# Side-chain edits in a minibinder against a lipoprotein with a Yx(FWY)xxD motif

The target was a lipoprotein with a Yx(FWY)xxD motif.

Target sequence: MLKISSTLKALLTAAALASSGLAFAAEPGMAQDGILTQHSGLTLYTFDKDSGGKSACNDQCAVNWPPLFAEATDKPSGKWTTIKRDDGKMQWAYDGKPVYGYKDDKKAGDKTGDGKGGAWHVVKP

Starting binder sequence: GLERELRRVRRELRRAYPEREVERMMRRIRRAAERALAVDPDDPDAPNIKYRILGREFERLKRRGGMSPEMRSRMDDAEEGLIMLN

Co-folded model of the target and the binder:
Amino acid sequence: MLKISSTLKALLTAAALASSGLAFAAEPGMAQDGILTQHSGLTLYTFDKDSGGKSACNDQCAVNWPPLFAEATDKPSGKWTTIKRDDGKMQWAYDGKPVYGYKDDKKAGDKTGDGKGGAWHVVKP
Amino acid sequence: GLERELRRVRRELRRAYPEREVERMMRRIRRAAERALAVDPDDPDAPNIKYRILGREFERLKRRGGMSPEMRSRMDDAEEGLIMLN
């Protein structure tokens, strides 16, 4: 007589854990050491010239400060929302402010963009 | 202001280049900074225009070579300072 119930329990448990993981994939970043980062650990910044949830940083500005792009199907989660850029691409915002990387940050923990021009700031969630 | 940011750039260039060359570089940067400063600050596109004007000149400088990582970082600070002037 085959005893299959133990194997079936293991599969159901694994399925339940897999379902829990989808909720965390919705957010593009997290707080690390008191500042907002991408999951890679690269620092995220805000730009003081942004207003009304709209990015004022395009073209060469966006080359220097790459937007944290979102997919059209990405949905709000917590303080994370999306905005549409002038070129139609979607960008993540945190607490209503569009967020960006910085071209010269090379590895997790770099925050070399903080305070540049007096207008670029790390985010303290 | 403008003169403070230009002094920052001149100070860094003097570390790497002969004085006669520094003065030629400073004339180009001053002209670019004055053009950027003339952009209407209430124009929604003003940040993009200023980045284009000054970014071009600072990339020219950085392509010359001879800048340490620390010097490049301080030049980037001065560049962003010039871009954000009103």
């Amino acid at each position: 007589m085959l005893k299959i119930s133990s194997t079936l329990k293991a599969l159901l448990t694994a399925a339940a854990l897999a379902s829990s993981g989808l909720a965390f994939a919705a957010e593009p970043g997290m707080a690390q050491d008191g500042i907002l980062t991408q999951h890679s650990g690269l620092t995220l910044y805000t730009f003081d010239k942004d207003s009304g949830g709209k990015s004022a940083c395009n073209d060469q500005c966006a080359v220097n400060w790459p937007p944290l792009f979102a997919e059209a199907t990405d949905k709000p989660s917590g303080k994370w929302t999306t905005i549409k850029r002038d070129d139609g691409k979607m960008q993540w915002a945190y607490d209503g402010k569009p967020v960006y990387g910085y071209k010269d940050d090379k590895k997790a923990g770099d925050k070399t963009g903080d305070g540049k021009g007096g207008a670029w700031h790390v985010v303290k969630p | 202001g403008l003169e403070r940011e230009l002094r920052r750039v001149r100070r860094e260039l003097r570390r790497a280049y002969p004085e006669r060359e520094v003065e030629r570089m400073m004339r180009r940067i001053r002209r670019a900074a004055e053009r950027a400063l003339a952009v209407d600050p209430d124009d929604p596109d003003a940040p993009n225009i200023k980045y284009r004007i000054l970014g071009r000149e600072f990339e020219r400088l950085k392509r010359r070579g001879g800048m340490s990582p620390e010097m490049r970082s301080r030049m980037d600070d001065a560049e962003e300072g010039l871009i954000m002037l009103n």

All structures and binding outcomes described here were computed rather than measured.

## 1. Variant P47→Y/N48→E/E80→Q

In the predictions, P47→Y/N48→E/E80→Q appeared to compromise binding relative to the starting design, the initial baseline. In binder helix 3, P47 had rested against target F47 and K49, while N48 had hydrogen-bonded to the backbone of target N58. In helix 4, E80 had hydrogen-bonded to target W65. The variant could not be placed reliably, and no single edit could be blamed.

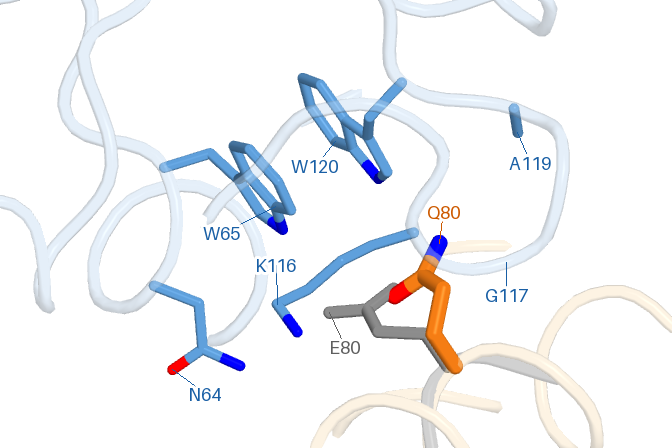
E80→Q overlaid on the earlier pose near target W65, K116 and W120, with the old side chain gray, the new one orange and target residues blue. Only one of the repeated predictions is pictured each time, with dashes for its possible hydrogen bonds; some don't hold up in repeat predictions, and the text doesn't count them.

## 2. Variant E80→M

Given E80→M, the binder was expected to bind less well. Besides its hydrogen bond, the glutamate had lain against target W65 and K116. Methionine gave no dependable pose, suggesting that a similar length could not make up for losing the carboxylate.

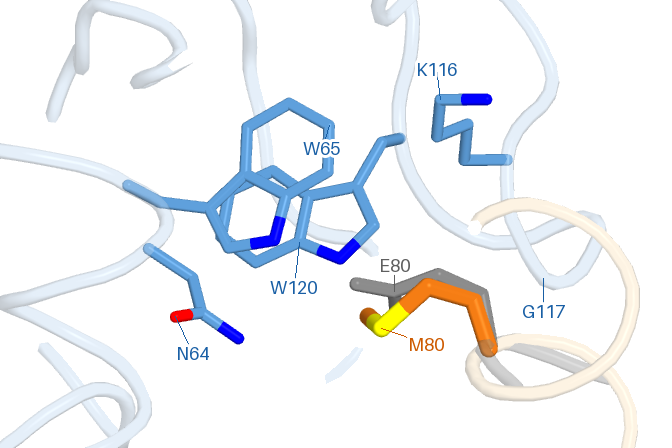
E80→M overlaid on the earlier pose near target W65, K116 and W120.

## 3. Variant N48→R/E80→F/M84→A

Compared with the baseline, N48→R/E80→F/M84→A was predicted to reduce affinity. Binder M84, in helix 4, had nestled against target F47, K49, G117 and A119, a span too wide for alanine. Both other edits replaced hydrogen-bonding residues. The pose became uncertain, and the three effects could not be separated.

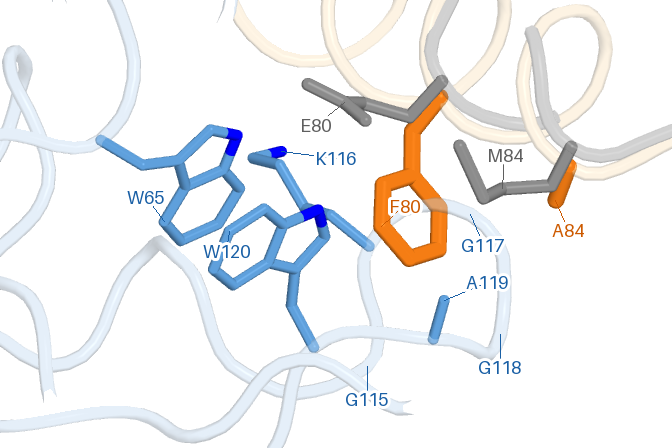
E80→F and M84→A overlaid on the earlier pose near target W65, K116 and A119.

## 4. Variant Y51→D

Taken on its own, Y51→D appeared to disfavor binding in the model. This helix 3 tyrosine had packed against target Q60, C61 and W65 and hydrogen-bonded to W65 and W120. Aspartate yielded no trustworthy pose, probably because it offered neither the ring nor the reach.

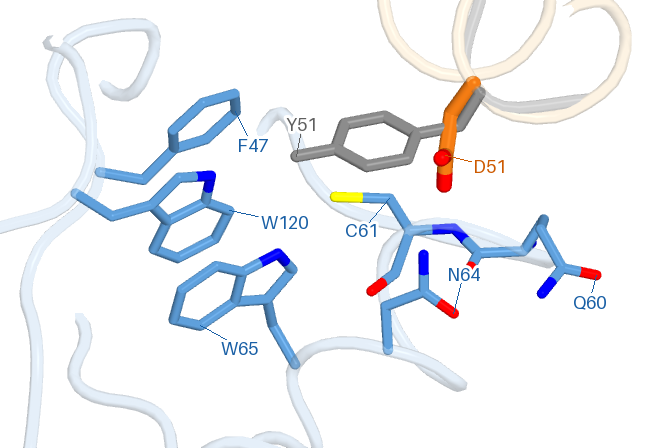
Y51→D overlaid on the earlier pose near target C61, W65 and W120.

## 5. Variant N48→K

N48→K amounted to a predicted downgrade in binding. The binder's asparagine had sat against target N58 and bonded to its backbone, whereas lysine left the placement unresolved. A long, flexible side chain may have been ill suited to such close contact with a loop.

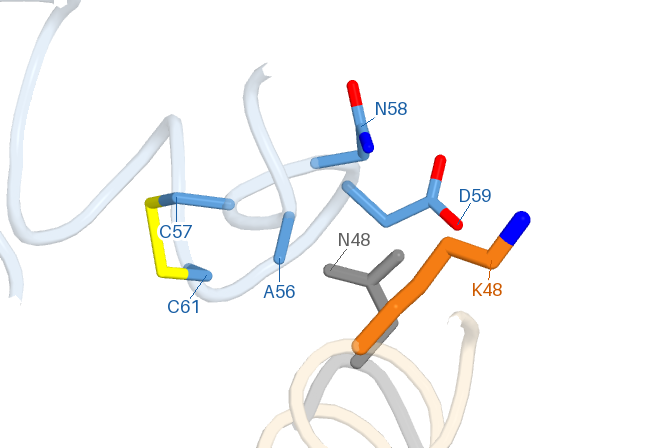
N48→K near target A56, N58 and D59.

## 6. Variant E80→H

As modelled, E80→H appeared to weaken binding, and no convincing pose emerged. Histidine can form hydrogen bonds, but its rigid, largely neutral ring was presumably a poor substitute for a flexible acid beside target W65 and the positively charged K116.

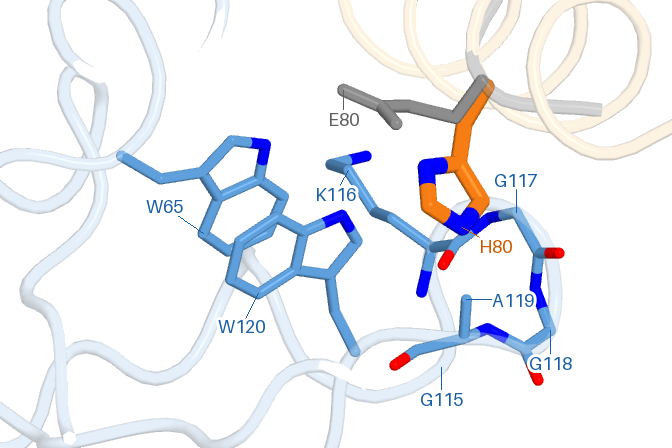
E80→H overlaid on the earlier pose near target W65, K116 and W120.

## 7. Variant Y51→L

With Y51→L, the binder was predicted to bind worse. Leucine kept a hydrophobic surface but could not reproduce the hydrogen bonds to target W65 and W120. Its pose was unreliable, suggesting that nonpolar bulk alone was insufficient here.

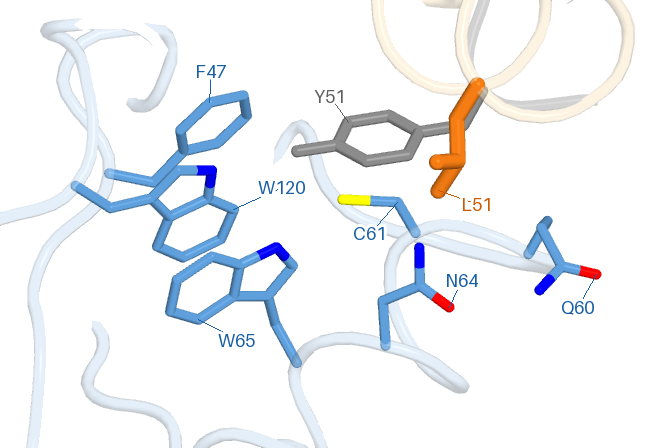
Y51→L overlaid on the earlier pose near target C61, W65 and W120.

## 8. Variant Y51→H

Relative to the baseline, Y51→H was predicted to lower affinity. Although histidine is both aromatic and polar, it too produced no settled pose. Like aspartate and leucine, it is shorter than tyrosine and probably could not reach both target tryptophans.

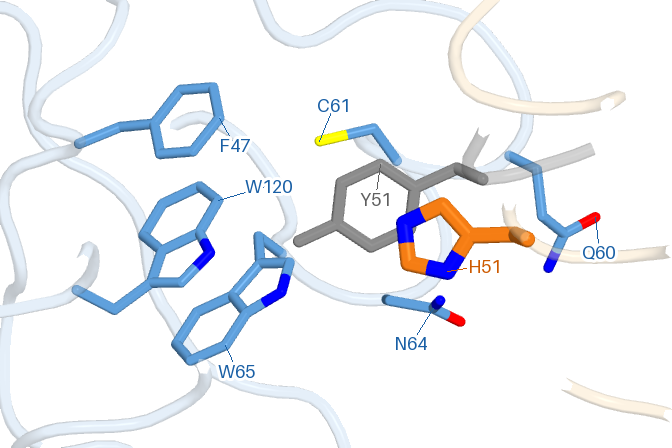
Y51→H near target C61, W65 and W120.

## 9. Variant P47→I

By itself, P47→I appeared to favor binding in the prediction, and the variant became the baseline. Isoleucine retained the contact with target F47 and exchanged K49 for A56, while binder N48 gained a hydrogen bond to the A56 backbone. The branched hydrophobic side chain plausibly suited this nonpolar patch, and replacing proline may also have steadied helix 3.

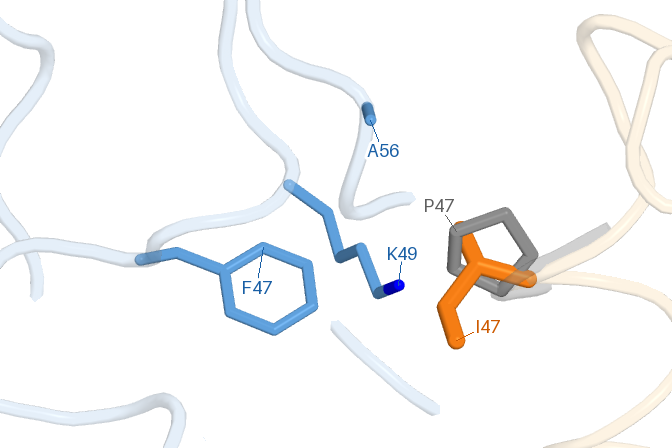
P47→I near target F47, K49 and A56.

## 10. Variant M84→F

M84→F represented a large predicted downgrade from the new baseline. Methionine had fitted against target F47, K49, G117 and A119, but phenylalanine gave no secure placement. A rigid ring may have adapted less readily to that surface than a flexible chain.

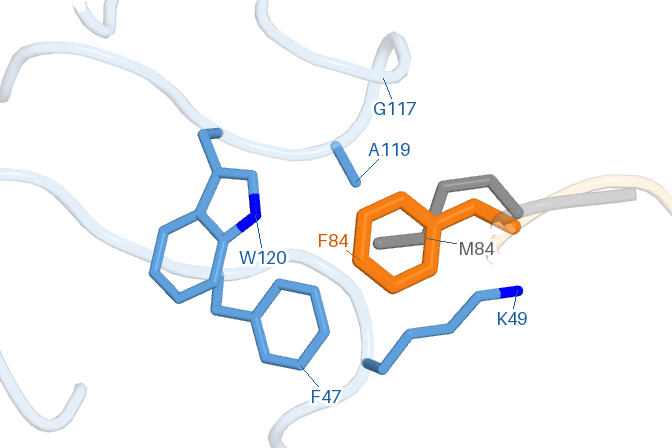
M84→F near target F47, K49, G117 and A119.

## 11. Variant G55→W

In the computed comparison, G55→W appeared to compromise binding severely. Binder G55, in helix 3, had made no persistent target contact, so lost interactions did not explain the uncertain pose. One helical turn from binder Y51, tryptophan may simply have lacked room.

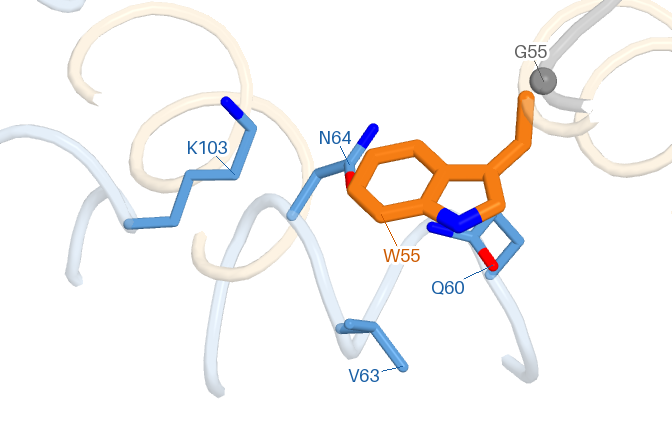
G55→W overlaid on the earlier pose near target Q60, V63 and N64.

## 12. Variant D45→K/N48→D/R72→A

Given D45→K/N48→D/R72→A, the binder was expected to bind better, and all three edits were carried forward. Binder D48 kept the packing and backbone hydrogen bond with target N58 and added another bond to that residue. It lost the bond to A56 and lay near the like-charged target D59. Binder I47 shifted from target A56 back to K49.

Neither binder position 45, in a loop, nor 72, in helix 4, touched the target consistently before or after. The compact aspartate offered a plausible explanation, but its contribution was not isolated.

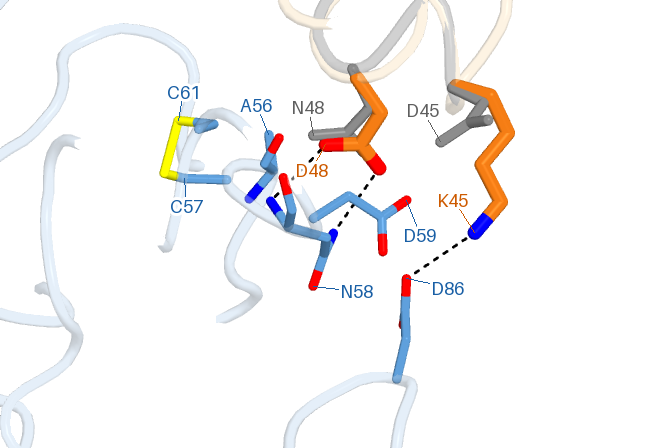
N48→D and D45→K near target N58, D59 and D86.

## 13. Variant I49→R

Compared with the updated baseline, I49→R was predicted to enhance affinity, and it was retained. Neither isoleucine nor arginine at this helix 3 position of the binder made lasting contact with the target, so the contacts left the gain unexplained.

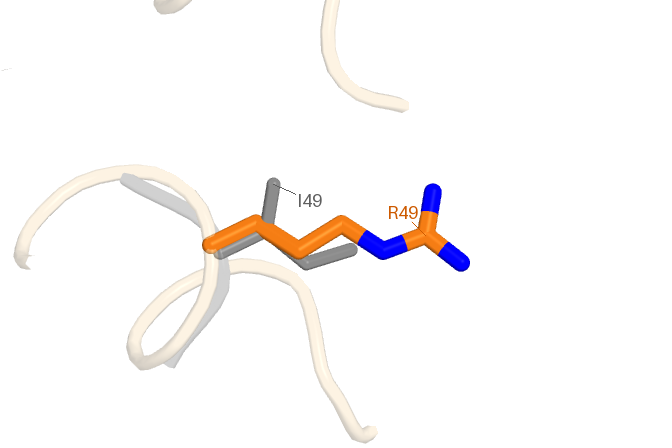
I49→R, with no target residue close enough to be drawn.

## 14. Variant G55→W

Applied alone to the baseline carrying R49, G55→W appeared to disfavor binding strongly in the model. Replacing the non-contacting glycine again left the binder without a credible pose, consistent with crowding that the intervening edits had not relieved.

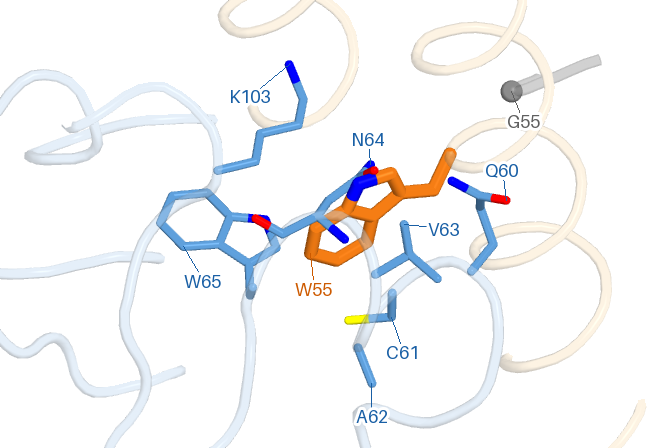
G55→W overlaid on the earlier pose near target Q60, N64 and K103.

## 15. Variant G55→W/R64→E/M84→F

G55→W/R64→E/M84→F was a major predicted downgrade, with no well-defined pose. Of the three binder residues, only M84 had regularly touched the target. Both aromatic edits had already fared badly alone, so little could be inferred about the charge reversal at position 64 in helix 3.

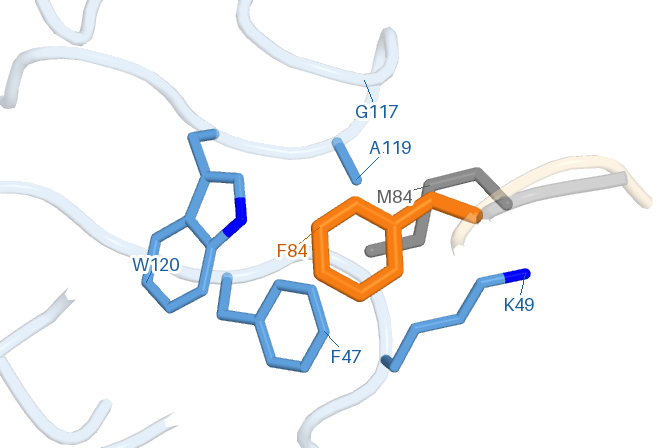
M84→F near target F47, G117 and A119.

## 16. Variant M84→F

Modelled singly on the current baseline, M84→F appeared to impair binding greatly, although this time a pose was obtained. Phenylalanine kept target F47, G117 and A119 and exchanged K49 for W120. Binder I47 gained contact with target C61, and binder E80 a hydrogen bond to target N64.

However, binder Y51 lost both its packing and its hydrogen bond with target W65, and binder D48 lost one bond to target N58. The ring seemed to be accommodated at the expense of more valuable interactions.

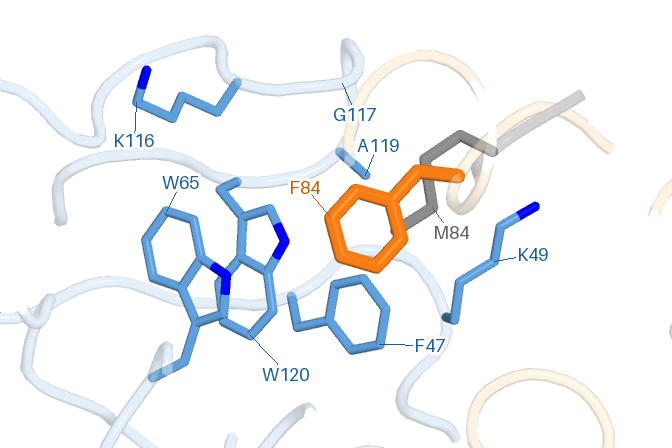
M84→F near target F47, W65, A119 and W120.

## 17. Variant D48→V

With D48→V, the binder was predicted to bind much worse, and its placement became doubtful. Valine removed the negative charge near target D59, but its side chain could not hydrogen-bond to target N58. Those bonds probably mattered more than any repulsion.

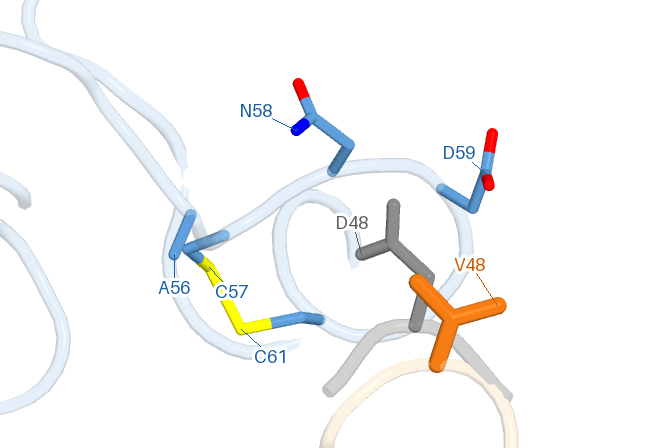
D48→V near target A56, N58 and D59.

## What the predictions favored

The best design was variant 13, which carried D45→K/P47→I/N48→D/I49→R/R72→A. It was predicted to bind far better than the starting design, with a confidently modelled interface.

Final binder sequence: GLERELRRVRRELRRAYPEREVERMMRRIRRAAERALAVDPDDPKAIDRKYRILGREFERLKRRGGMSPEMASRMDDAEEGLIMLN

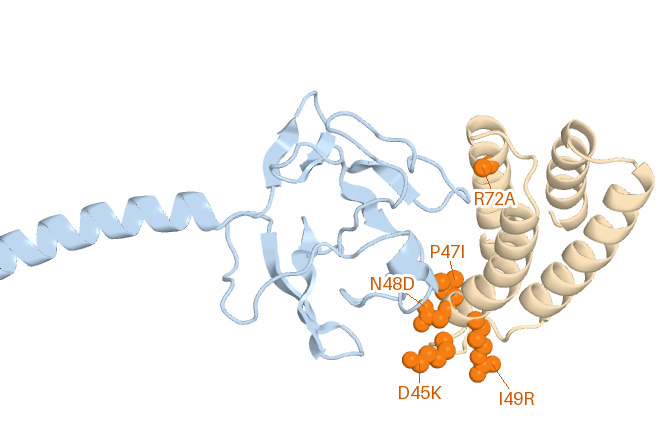
The final complex, with the target pale blue, the binder pale orange and side chains that differ from the start shown as orange spheres.

The predictions favored an interface carried by binder helices 3 and 4. Tyrosine at 51 and glutamate at 80 both hydrogen-bonded to target W65 and W120 in the final model, and no tested replacement matched either. Position 47 suited a branched hydrophobic residue and position 84 a flexible methionine, both against target F47 and K49. Position 48 suited a short hydrogen-bonding side chain, aspartate or asparagine, against target N58.

The final model also showed salt bridges from binder K45, D76 and D77 to target D86, K103 and K116, respectively. None was tested in isolation, and the K45 bridge had not been a steady contact when that edit was introduced.

The predictions argued against shortening binder Y51, removing the acid at 80, placing long basic or nonpolar residues at 48 and, especially, introducing tryptophan at 55 or phenylalanine at 84.